The starting design is a nanobody that lies against strands and loops of its target, a DUF4377 domain-containing protein from Gammaproteobacteria, using all three CDRs and part of its framework. Every complex here is a computed model, and every binding outcome is a prediction drawn from those models.

Target: MKPLFLGATAALLLSACQSAPAPSRGETLYVNSQLVHCVGVGPMKCMQVRSDEQQPWTLFYQQIEGFQFEPGYRYQLTVSKEQLTNVPADAPSLRYQLIEVVSKVASK

Starting binder: EVQLVESGGGLVQPGRSLTLSCAASGFTIIGLVLGWYRQAPGKQRELVAAIHGDESVYADSVKGRFTISRDNAKNSIYLQMNSLRPEDTALYYCAAQRRTSPDAYWGQGTQVTVSS

Folding the sequences together gives this model.
Amino acid sequence: MKPLFLGATAALLLSACQSAPAPSRGETLYVNSQLVHCVGVGPMKCMQVRSDEQQPWTLFYQQIEGFQFEPGYRYQLTVSKEQLTNVPADAPSLRYQLIEVVSKVASK
Amino acid sequence: EVQLVESGGGLVQPGRSLTLSCAASGFTIIGLVLGWYRQAPGKQRELVAAIHGDESVYADSVKGRFTISRDNAKNSIYLQMNSLRPEDTALYYCAAQRRTSPDAYWGQGTQVTVSS
Repeated sequence: MKPLFLGATAALLLSACQSAPAPSRGETLYVNSQLVHCVGVGPMKCMQVRSDEQQPWTLFYQQIEGFQFEPGYRYQLTVSKEQLTNVPADAPSLRYQLIEVVSKVASK
Repeated sequence: EVQLVESGGGLVQPGRSLTLSCAASGFTIIGLVLGWYRQAPGKQRELVAAIHGDESVYADSVKGRFTISRDNAKNSIYLQMNSLRPEDTALYYCAAQRRTSPDAYWGQGTQVTVSS
């Protein structure tokens, strides 16, 4: 007597839901807790920013529309960038707009 | 291709002076924001001084003791550090960035140690 093989074709329903692309809704920008002295056209104060927590802070000369900076807090923001047209050669060519304050943490 | 190379670090006694140099290659420093940053062990990298054109600014902790300068002909950036203190001990990095972007070019750093 030969053994009967029950061919159960279990269709493995892969969770195809994980394949949906997440919409790109702006970029992460970290903002340090204090303004620093910087030089634009002349002496001024700048935010310090970084795109990743493992990167050094660098100077940020633009404003972020909709964002109210408070000294003493580190921020994680989601921002959008808009390429400006017809700007003067020395002017920033990007406009930053706040989408979301992801975190605001007291920091020295 | 693009490179910043710091030099001039070392071990010095408190109250002494050092000059750091940074040679840029693969790009011109003209028109950029040029800076010196430092990172002490266990601390975050902090801005020490920045220069753009003929204007310079300093962190409060170094104002009056340190002087940033540049030489466009040598494509080089300098930091004169006077009246050095133990709290100035750090790895010093030069950096160059455009005002239109937070992205920066970084050197590898030069160690300054102020200790008796």

Numbering runs sequentially along each chain and follows no antibody scheme. In the binder's CDR2, His52, Glu55 and Val57 gather around target Val39, while Val33 of CDR1 rests on target Tyr61. CDR3 hydrogen-bonds to target Thr58, Leu59 and Gln62, with main chain on at least one side of each bond. From the framework, Gln44 bonds to target Trp57 and Arg74, and the binder's Arg45 and Trp106 lie against target Pro56. Each design is compared with the reference, the best design so far, which is initially this one.

The first edit, V57L in CDR2, is predicted to impair binding. Valine touches target His37, Cys38, Val39 and Pro43, whereas leucine misses Pro43. Elsewhere, binder Gln44 loses both hydrogen bonds, suggesting that the longer side chain shifts how the whole nanobody sits.

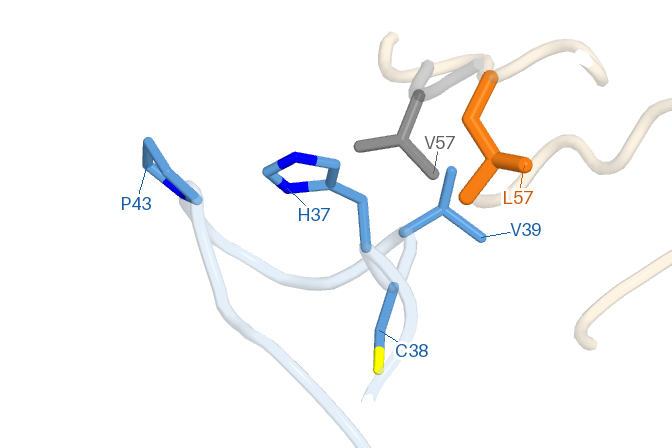
V57L beside target His37, Cys38, Val39 and Pro43, with the old side chain gray, the new one orange and target residues blue. Here and below, any dashes link polar atoms that lie close in one sampled model; the discussion ignores those that don't recur across predictions.

R99H, in CDR3, gives a poorer predicted binder. Arginine lies against target Gly40 and Tyr61, and its backbone bonds to target Gln62. The histidine design cannot be placed reliably, so we cannot tell which contacts suffer.

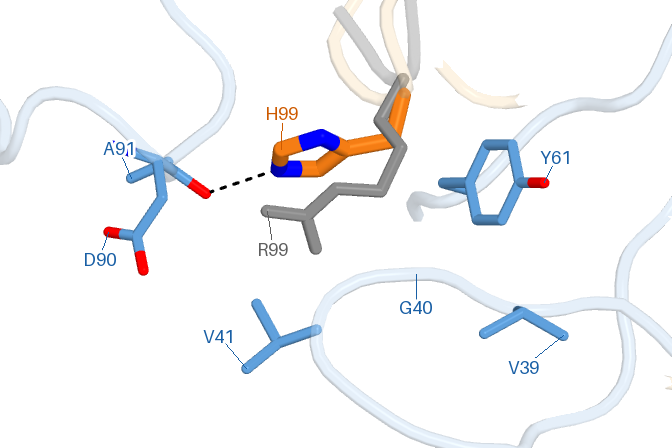
R99H with nearby target residues, including Gly40, Tyr61 and Asp90.

Combining H52R in CDR2 with T100S in CDR3 is predicted to be beneficial. Arginine keeps histidine's contact with target Val39 and adds a hydrogen bond to the backbone of target Gly40, a natural partner for a long, flexible donor. Serine preserves threonine's backbone bond to target Gln62 and also touches target Pro92. Either edit could be responsible, and both pass into the new reference.

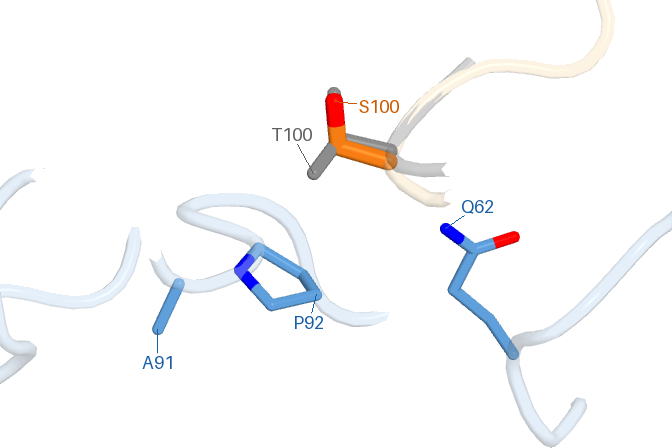
T100S next to target Gln62, Ala91 and Pro92.

V33Q in CDR1 with A50W in CDR2 is expected to hurt badly. In the reference, binder Val33 rests on target Tyr61, and binder Ala50 only grazes target Val39. The new design has no dependable pose. A polar amide replacing a hydrophobic contact and an indole replacing a methyl group are both plausible causes.

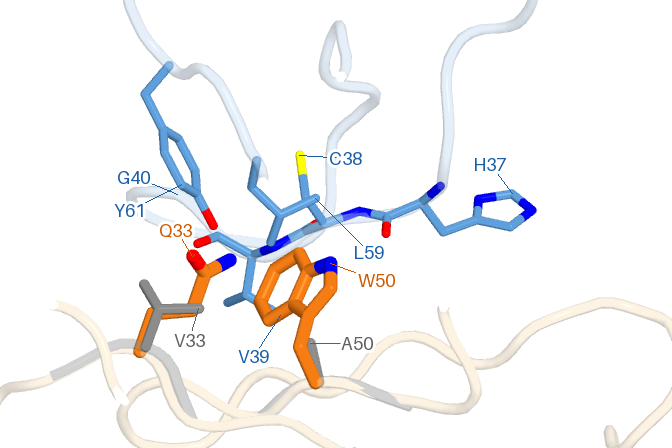
V33Q and A50W laid onto the earlier design's pose, near target Val39, Leu59 and Tyr61.

A50K alone is predicted to be strongly deleterious. Again the binder cannot be placed with confidence. Although alanine hardly reaches target Val39, its smallness may matter, with too little room here for a long, charged side chain.

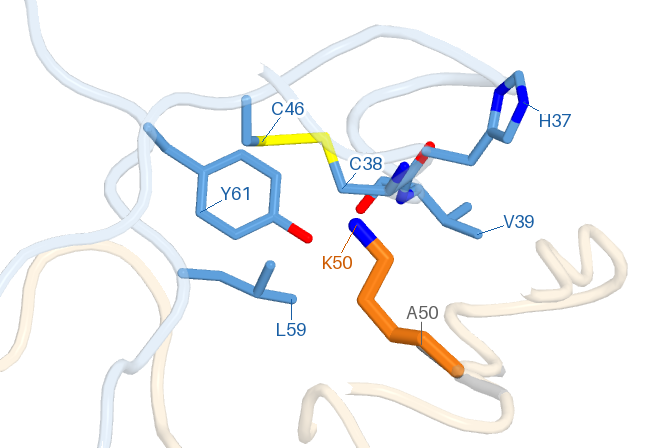
A50K superimposed on the earlier design's pose, near target Val39, Cys46 and Leu59.

R52K is predicted to impair binding. Lysine stays on target Val39 but trades the bond to the target's Gly40 backbone for a salt bridge with its Asp90. Meanwhile binder Val57 comes off target Pro43, and binder Gln97 stops packing against target Leu59. The new ion pair apparently does not make up for these losses.

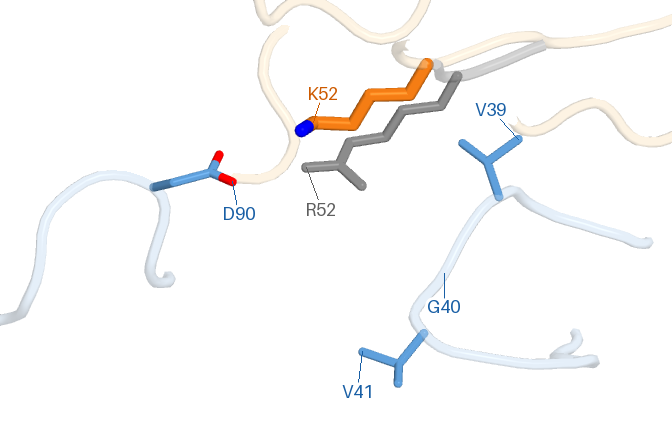
R52K among target Val39, Gly40, Val41 and Asp90.

The CDR3 pair S100L and P102L makes a much poorer predicted binder. Binder Leu100 touches target Gln62 and Pro92 but lacks serine's backbone bond to Gln62. Binder Leu102 keeps proline's contacts with target Thr58 and Phe60 and loses target Val49. Since binder Arg99 also loses its backbone bond, the two leucines probably disturb the path of the loop, which proline may help to set.

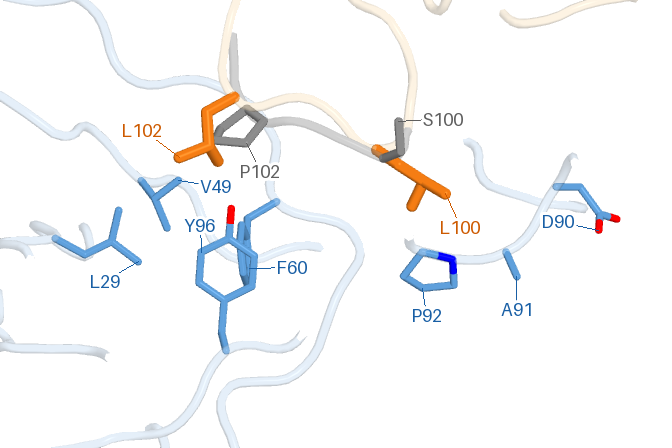
S100L and P102L with target residues including Val49, Phe60, Pro92 and Tyr96.

V33Y together with S101V in CDR3 is expected to hurt considerably. Tyrosine extends the contact from target Tyr61 to Val39 and Gly40, while binder residue 101 remains marginal, brushing target Tyr96 instead of Gln62. Despite some gains elsewhere, binder Arg99 loses its backbone bond, and binder Val57 and Gln97 lose packing. The larger ring may win its contacts by displacing its neighbors, though the pair leaves that unproven.

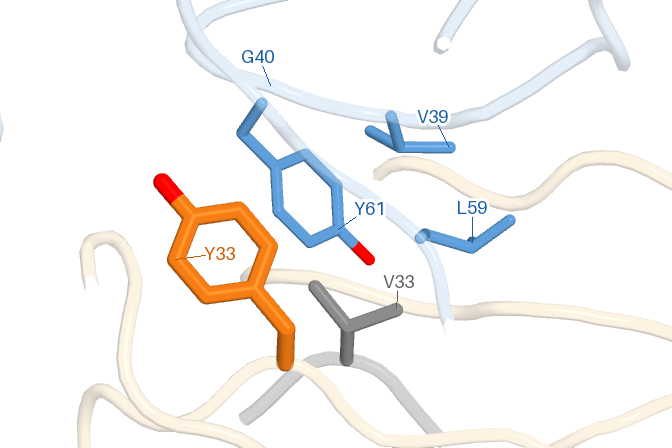
V33Y beside target Val39, Gly40, Leu59 and Tyr61.

V57A with R99S is predicted to be neutral. Alanine retains target His37 and Cys38 but gives up Val39 and Pro43. Serine loses target Gly40 while keeping Tyr61 and the backbone bond to Gln62, a bond that needs no particular side chain. Binder Arg52 loses its hydrogen bond, and framework Leu47 now meets target Leu59, perhaps in compensation. The reference stands.

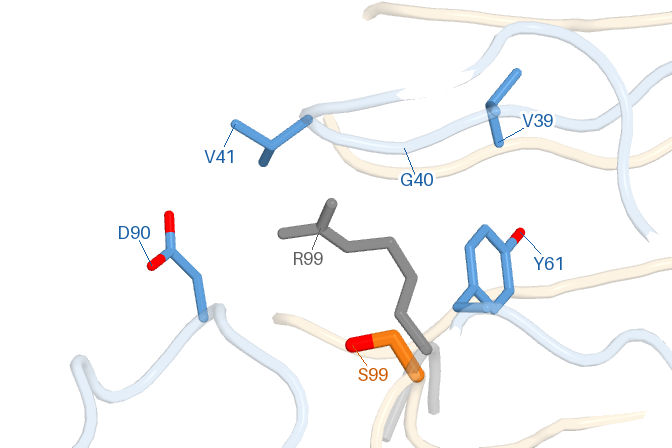
R99S near target Gly40, Tyr61 and Asp90.

The design carrying V57I and S101A is a far poorer predicted binder. It alters both the valine seated against target His37, Cys38, Val39 and Pro43 and a serine that just skims target Gln62. With no trustworthy pose, its contacts cannot explain the result.

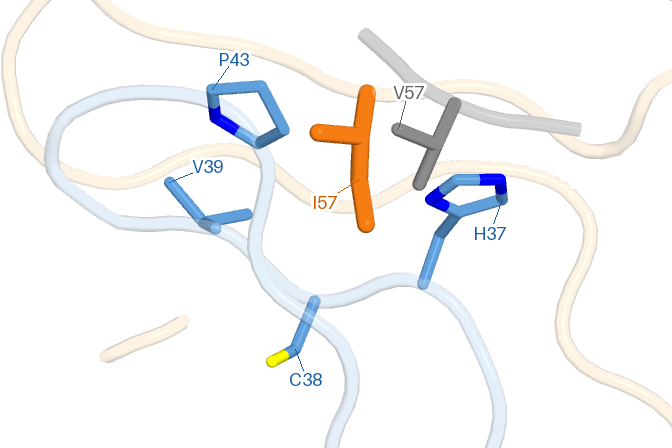
V57I from the paired design, with target His37, Cys38, Val39 and Pro43.

V57I by itself is also predicted to be strongly deleterious, so it is enough to account for the pair's result. Like leucine, isoleucine keeps target His37, Cys38 and Val39 but misses Pro43, and here binder Gln97 loses its packing against target Leu59. These changes are modest for so large an effect, but both edits suggest that valine already fills the available space.

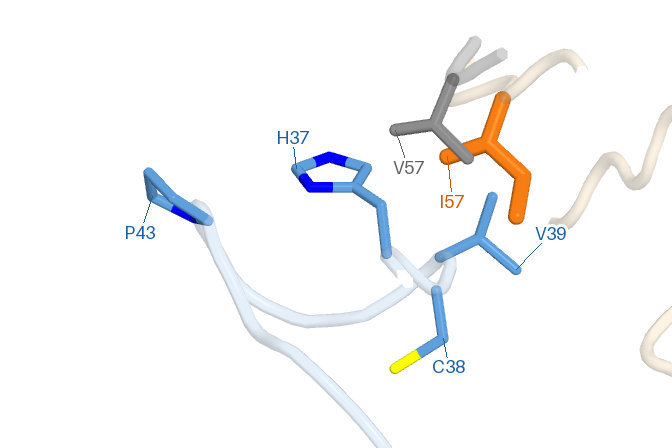
V57I alone, against target His37, Cys38, Val39 and Pro43.

R52V with V57S is expected to make little difference. Binder Val52 still touches target Val39 but cannot make arginine's bond to Gly40. Binder Ser57 packs only against target His37 and Cys38, yet its hydroxyl can donate a hydrogen bond, and it gains one to the His37 backbone. One polar contact may be replacing another. Neither edit is kept.

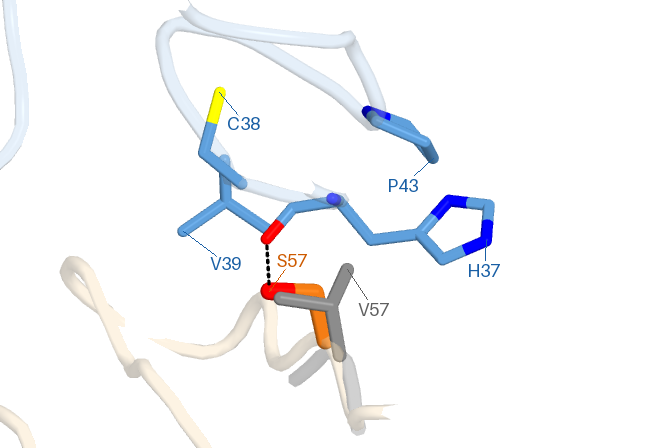
V57S alongside target His37, Cys38, Val39 and Pro43.

E55Y, in CDR2, is predicted to improve binding. Glutamate touches only target Val39, whereas tyrosine covers Val39, Gly42 and Pro43. Glycine leaves its backbone exposed and proline offers a nonpolar ring, so a flat aromatic group likely suits this patch better than a carboxylate does. Tyr55 joins Arg52 and Ser100 in the reference.

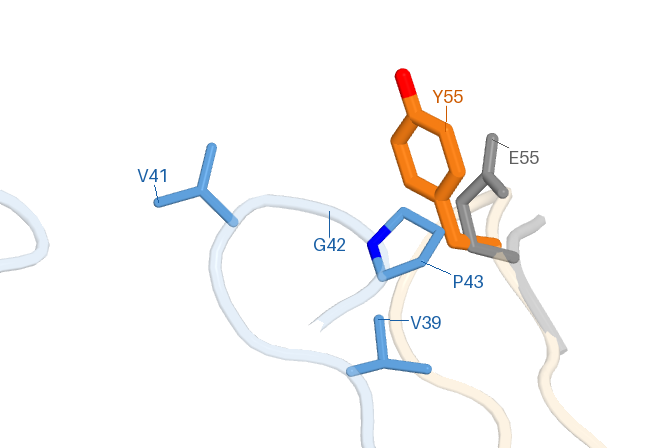
E55Y with target Val39, Val41, Gly42 and Pro43.

A104P, in CDR3, is predicted to be neutral. Proline turns alanine's glancing approach to target Thr58 into real packing, but binder Gln44 loses its bond to target Arg74 and binder Val57 leaves target Pro43. Gains and losses seem to cancel, and alanine stays.

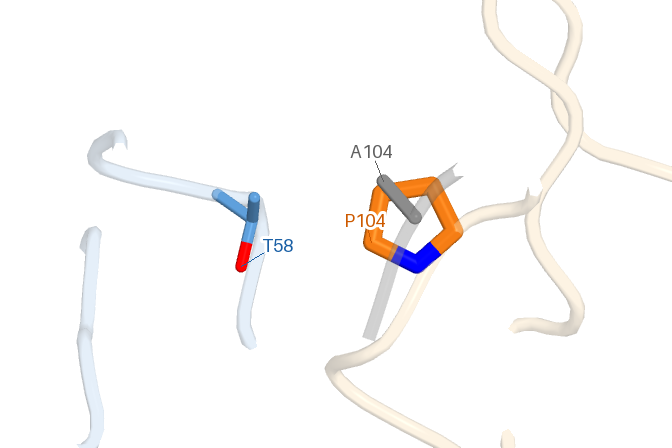
A104P next to target Thr58.

R52W with Y55A is predicted to impair binding severely. Tryptophan spreads over target Val39, Gly40 and Val41 without arginine's hydrogen bond, and alanine gives up target Gly42 and Pro43 and scarcely reaches Val39. Removing the tyrosine probably contributes, although tryptophan may carry a cost of its own.

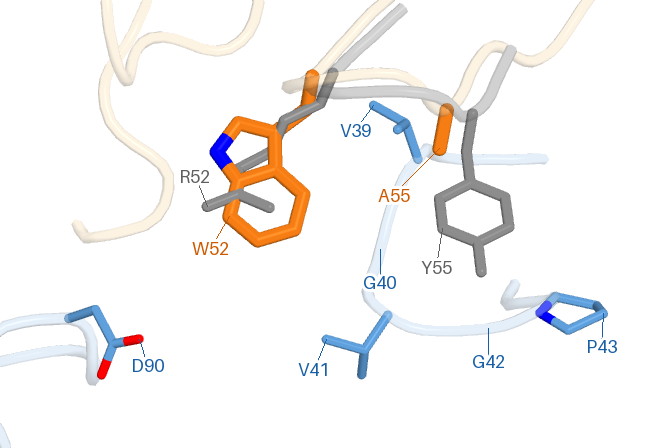
R52W and Y55A by the target segment from Val39 to Pro43 and target Asp90.

I30R, in CDR1, is expected neither to help nor to hurt. Neither side chain makes a lasting contact with the target, which fits a position outside the interface. The edit is not carried forward.

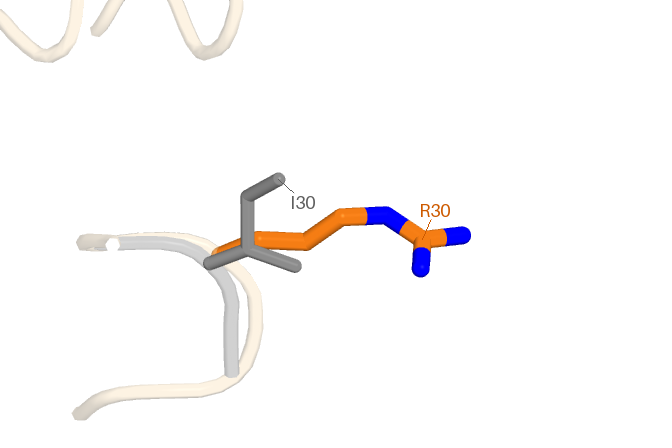
I30R, with no target residue close enough to be drawn.

V33F combined with Y55D gives a much poorer predicted binder. Phenylalanine touches target Tyr61, as valine does, while aspartate holds target Val39 but loses Gly42 and Pro43. CDR3 contacts also shift, with binder Arg99 losing target Gly40 and its backbone bond to Gln62. A carboxylate back on the nonpolar patch and extra bulk in CDR1 could both be at fault.

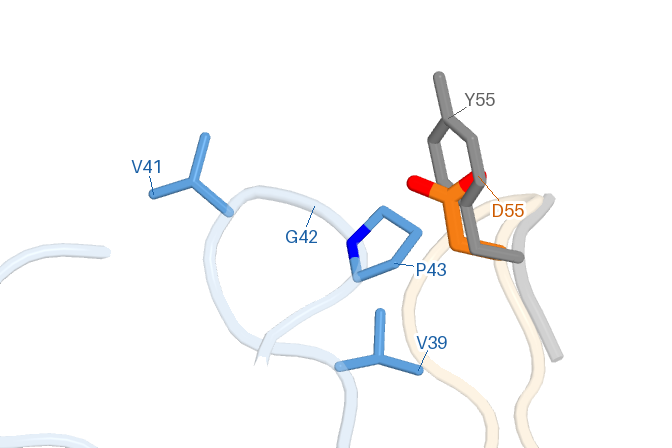
Y55D near target Val39, Val41, Gly42 and Pro43.

R99T with S101R is predicted to leave binding about the same. Threonine, like serine earlier, gives up target Gly40 but keeps Tyr61 and the backbone bond to Gln62. Binder Arg101 only brushes target Leu59 and Gln62, little more than serine does. The loop's main attachments appear to survive, and the reference is unchanged.

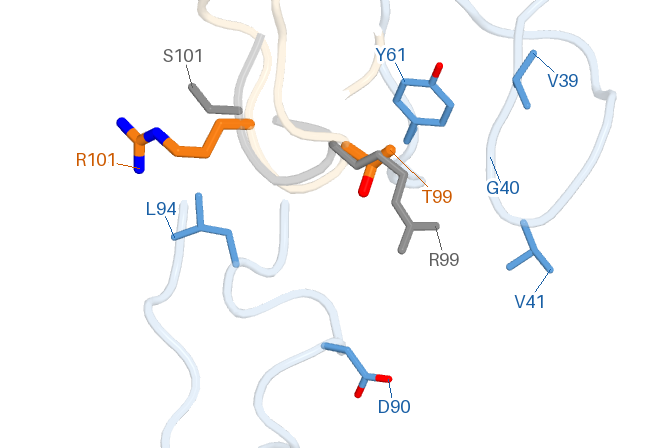
R99T and S101R with target residues including Gly40, Tyr61, Asp90 and Leu94.

R52G with S101R is predicted to be highly deleterious. Glycine loses the bond to target Gly40 and nearly all contact with Val39, and binder Arg101 finds no stable partner. New bonds from binder Arg99 to the target backbone at Val39 and Gly40 do not rescue the design. Because S101R is tolerated alongside R99T, the missing side chain at binder position 52 is the likelier cause.

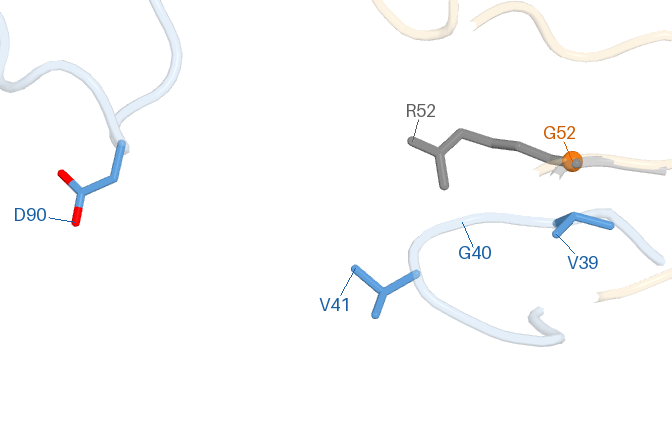
R52G beside target Val39, Gly40, Val41 and Asp90.

The best design overall carries H52R, E55Y and T100S. It is a far better predicted binder than the start, and its interface is modeled with confidence.

Final binder: EVQLVESGGGLVQPGRSLTLSCAASGFTIIGLVLGWYRQAPGKQRELVAAIRGDYSVYADSVKGRFTISRDNAKNSIYLQMNSLRPEDTALYYCAAQRRSSPDAYWGQGTQVTVSS

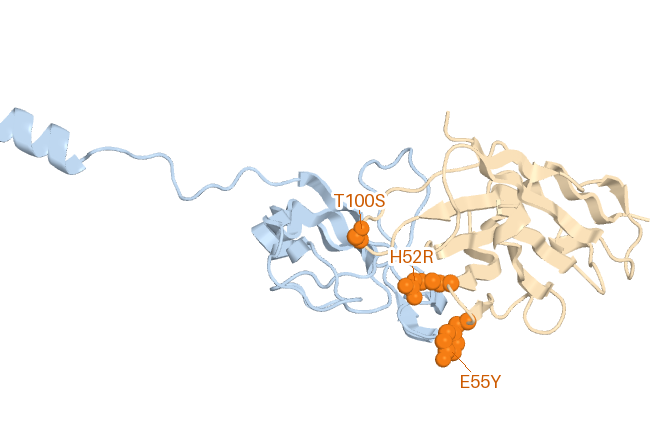
The whole final complex, with the target pale blue, the binder pale orange and the side chains changed by H52R, E55Y and T100S as orange spheres.

The predictions favor a CDR2 that fits closely around the target segment from His37 to Pro43. Binder position 55 does best with tyrosine lying over target Gly42 and Pro43, and designs with a small or acidic residue there fare worse. Binder position 52 appears to need a side chain that reaches target Val39. Arginine adds a bond to the target backbone and outperforms lysine, although valine is tolerated alongside Ser57. Binder position 57 favors nothing larger than valine, and position 50 is best left as alanine.

Elsewhere, the favored designs keep binder Val33 on target Tyr61; every replacement fares badly, though always in company with another edit. They also preserve the hydrogen bonds from CDR3 positions 97, 99, 100 and 102 to target Thr58, Leu59 and Gln62, with glutamine at 97, serine at 100 and proline at 102. Binder position 99 accepts serine or threonine in the pairs tried, but histidine is disfavored. Framework Gln44, Arg45 and Trp106 complete the interface, with alternatives untested. The main thing to avoid is added bulk where a small residue already fits, since even one extra carbon at binder position 57 is predicted to weaken binding.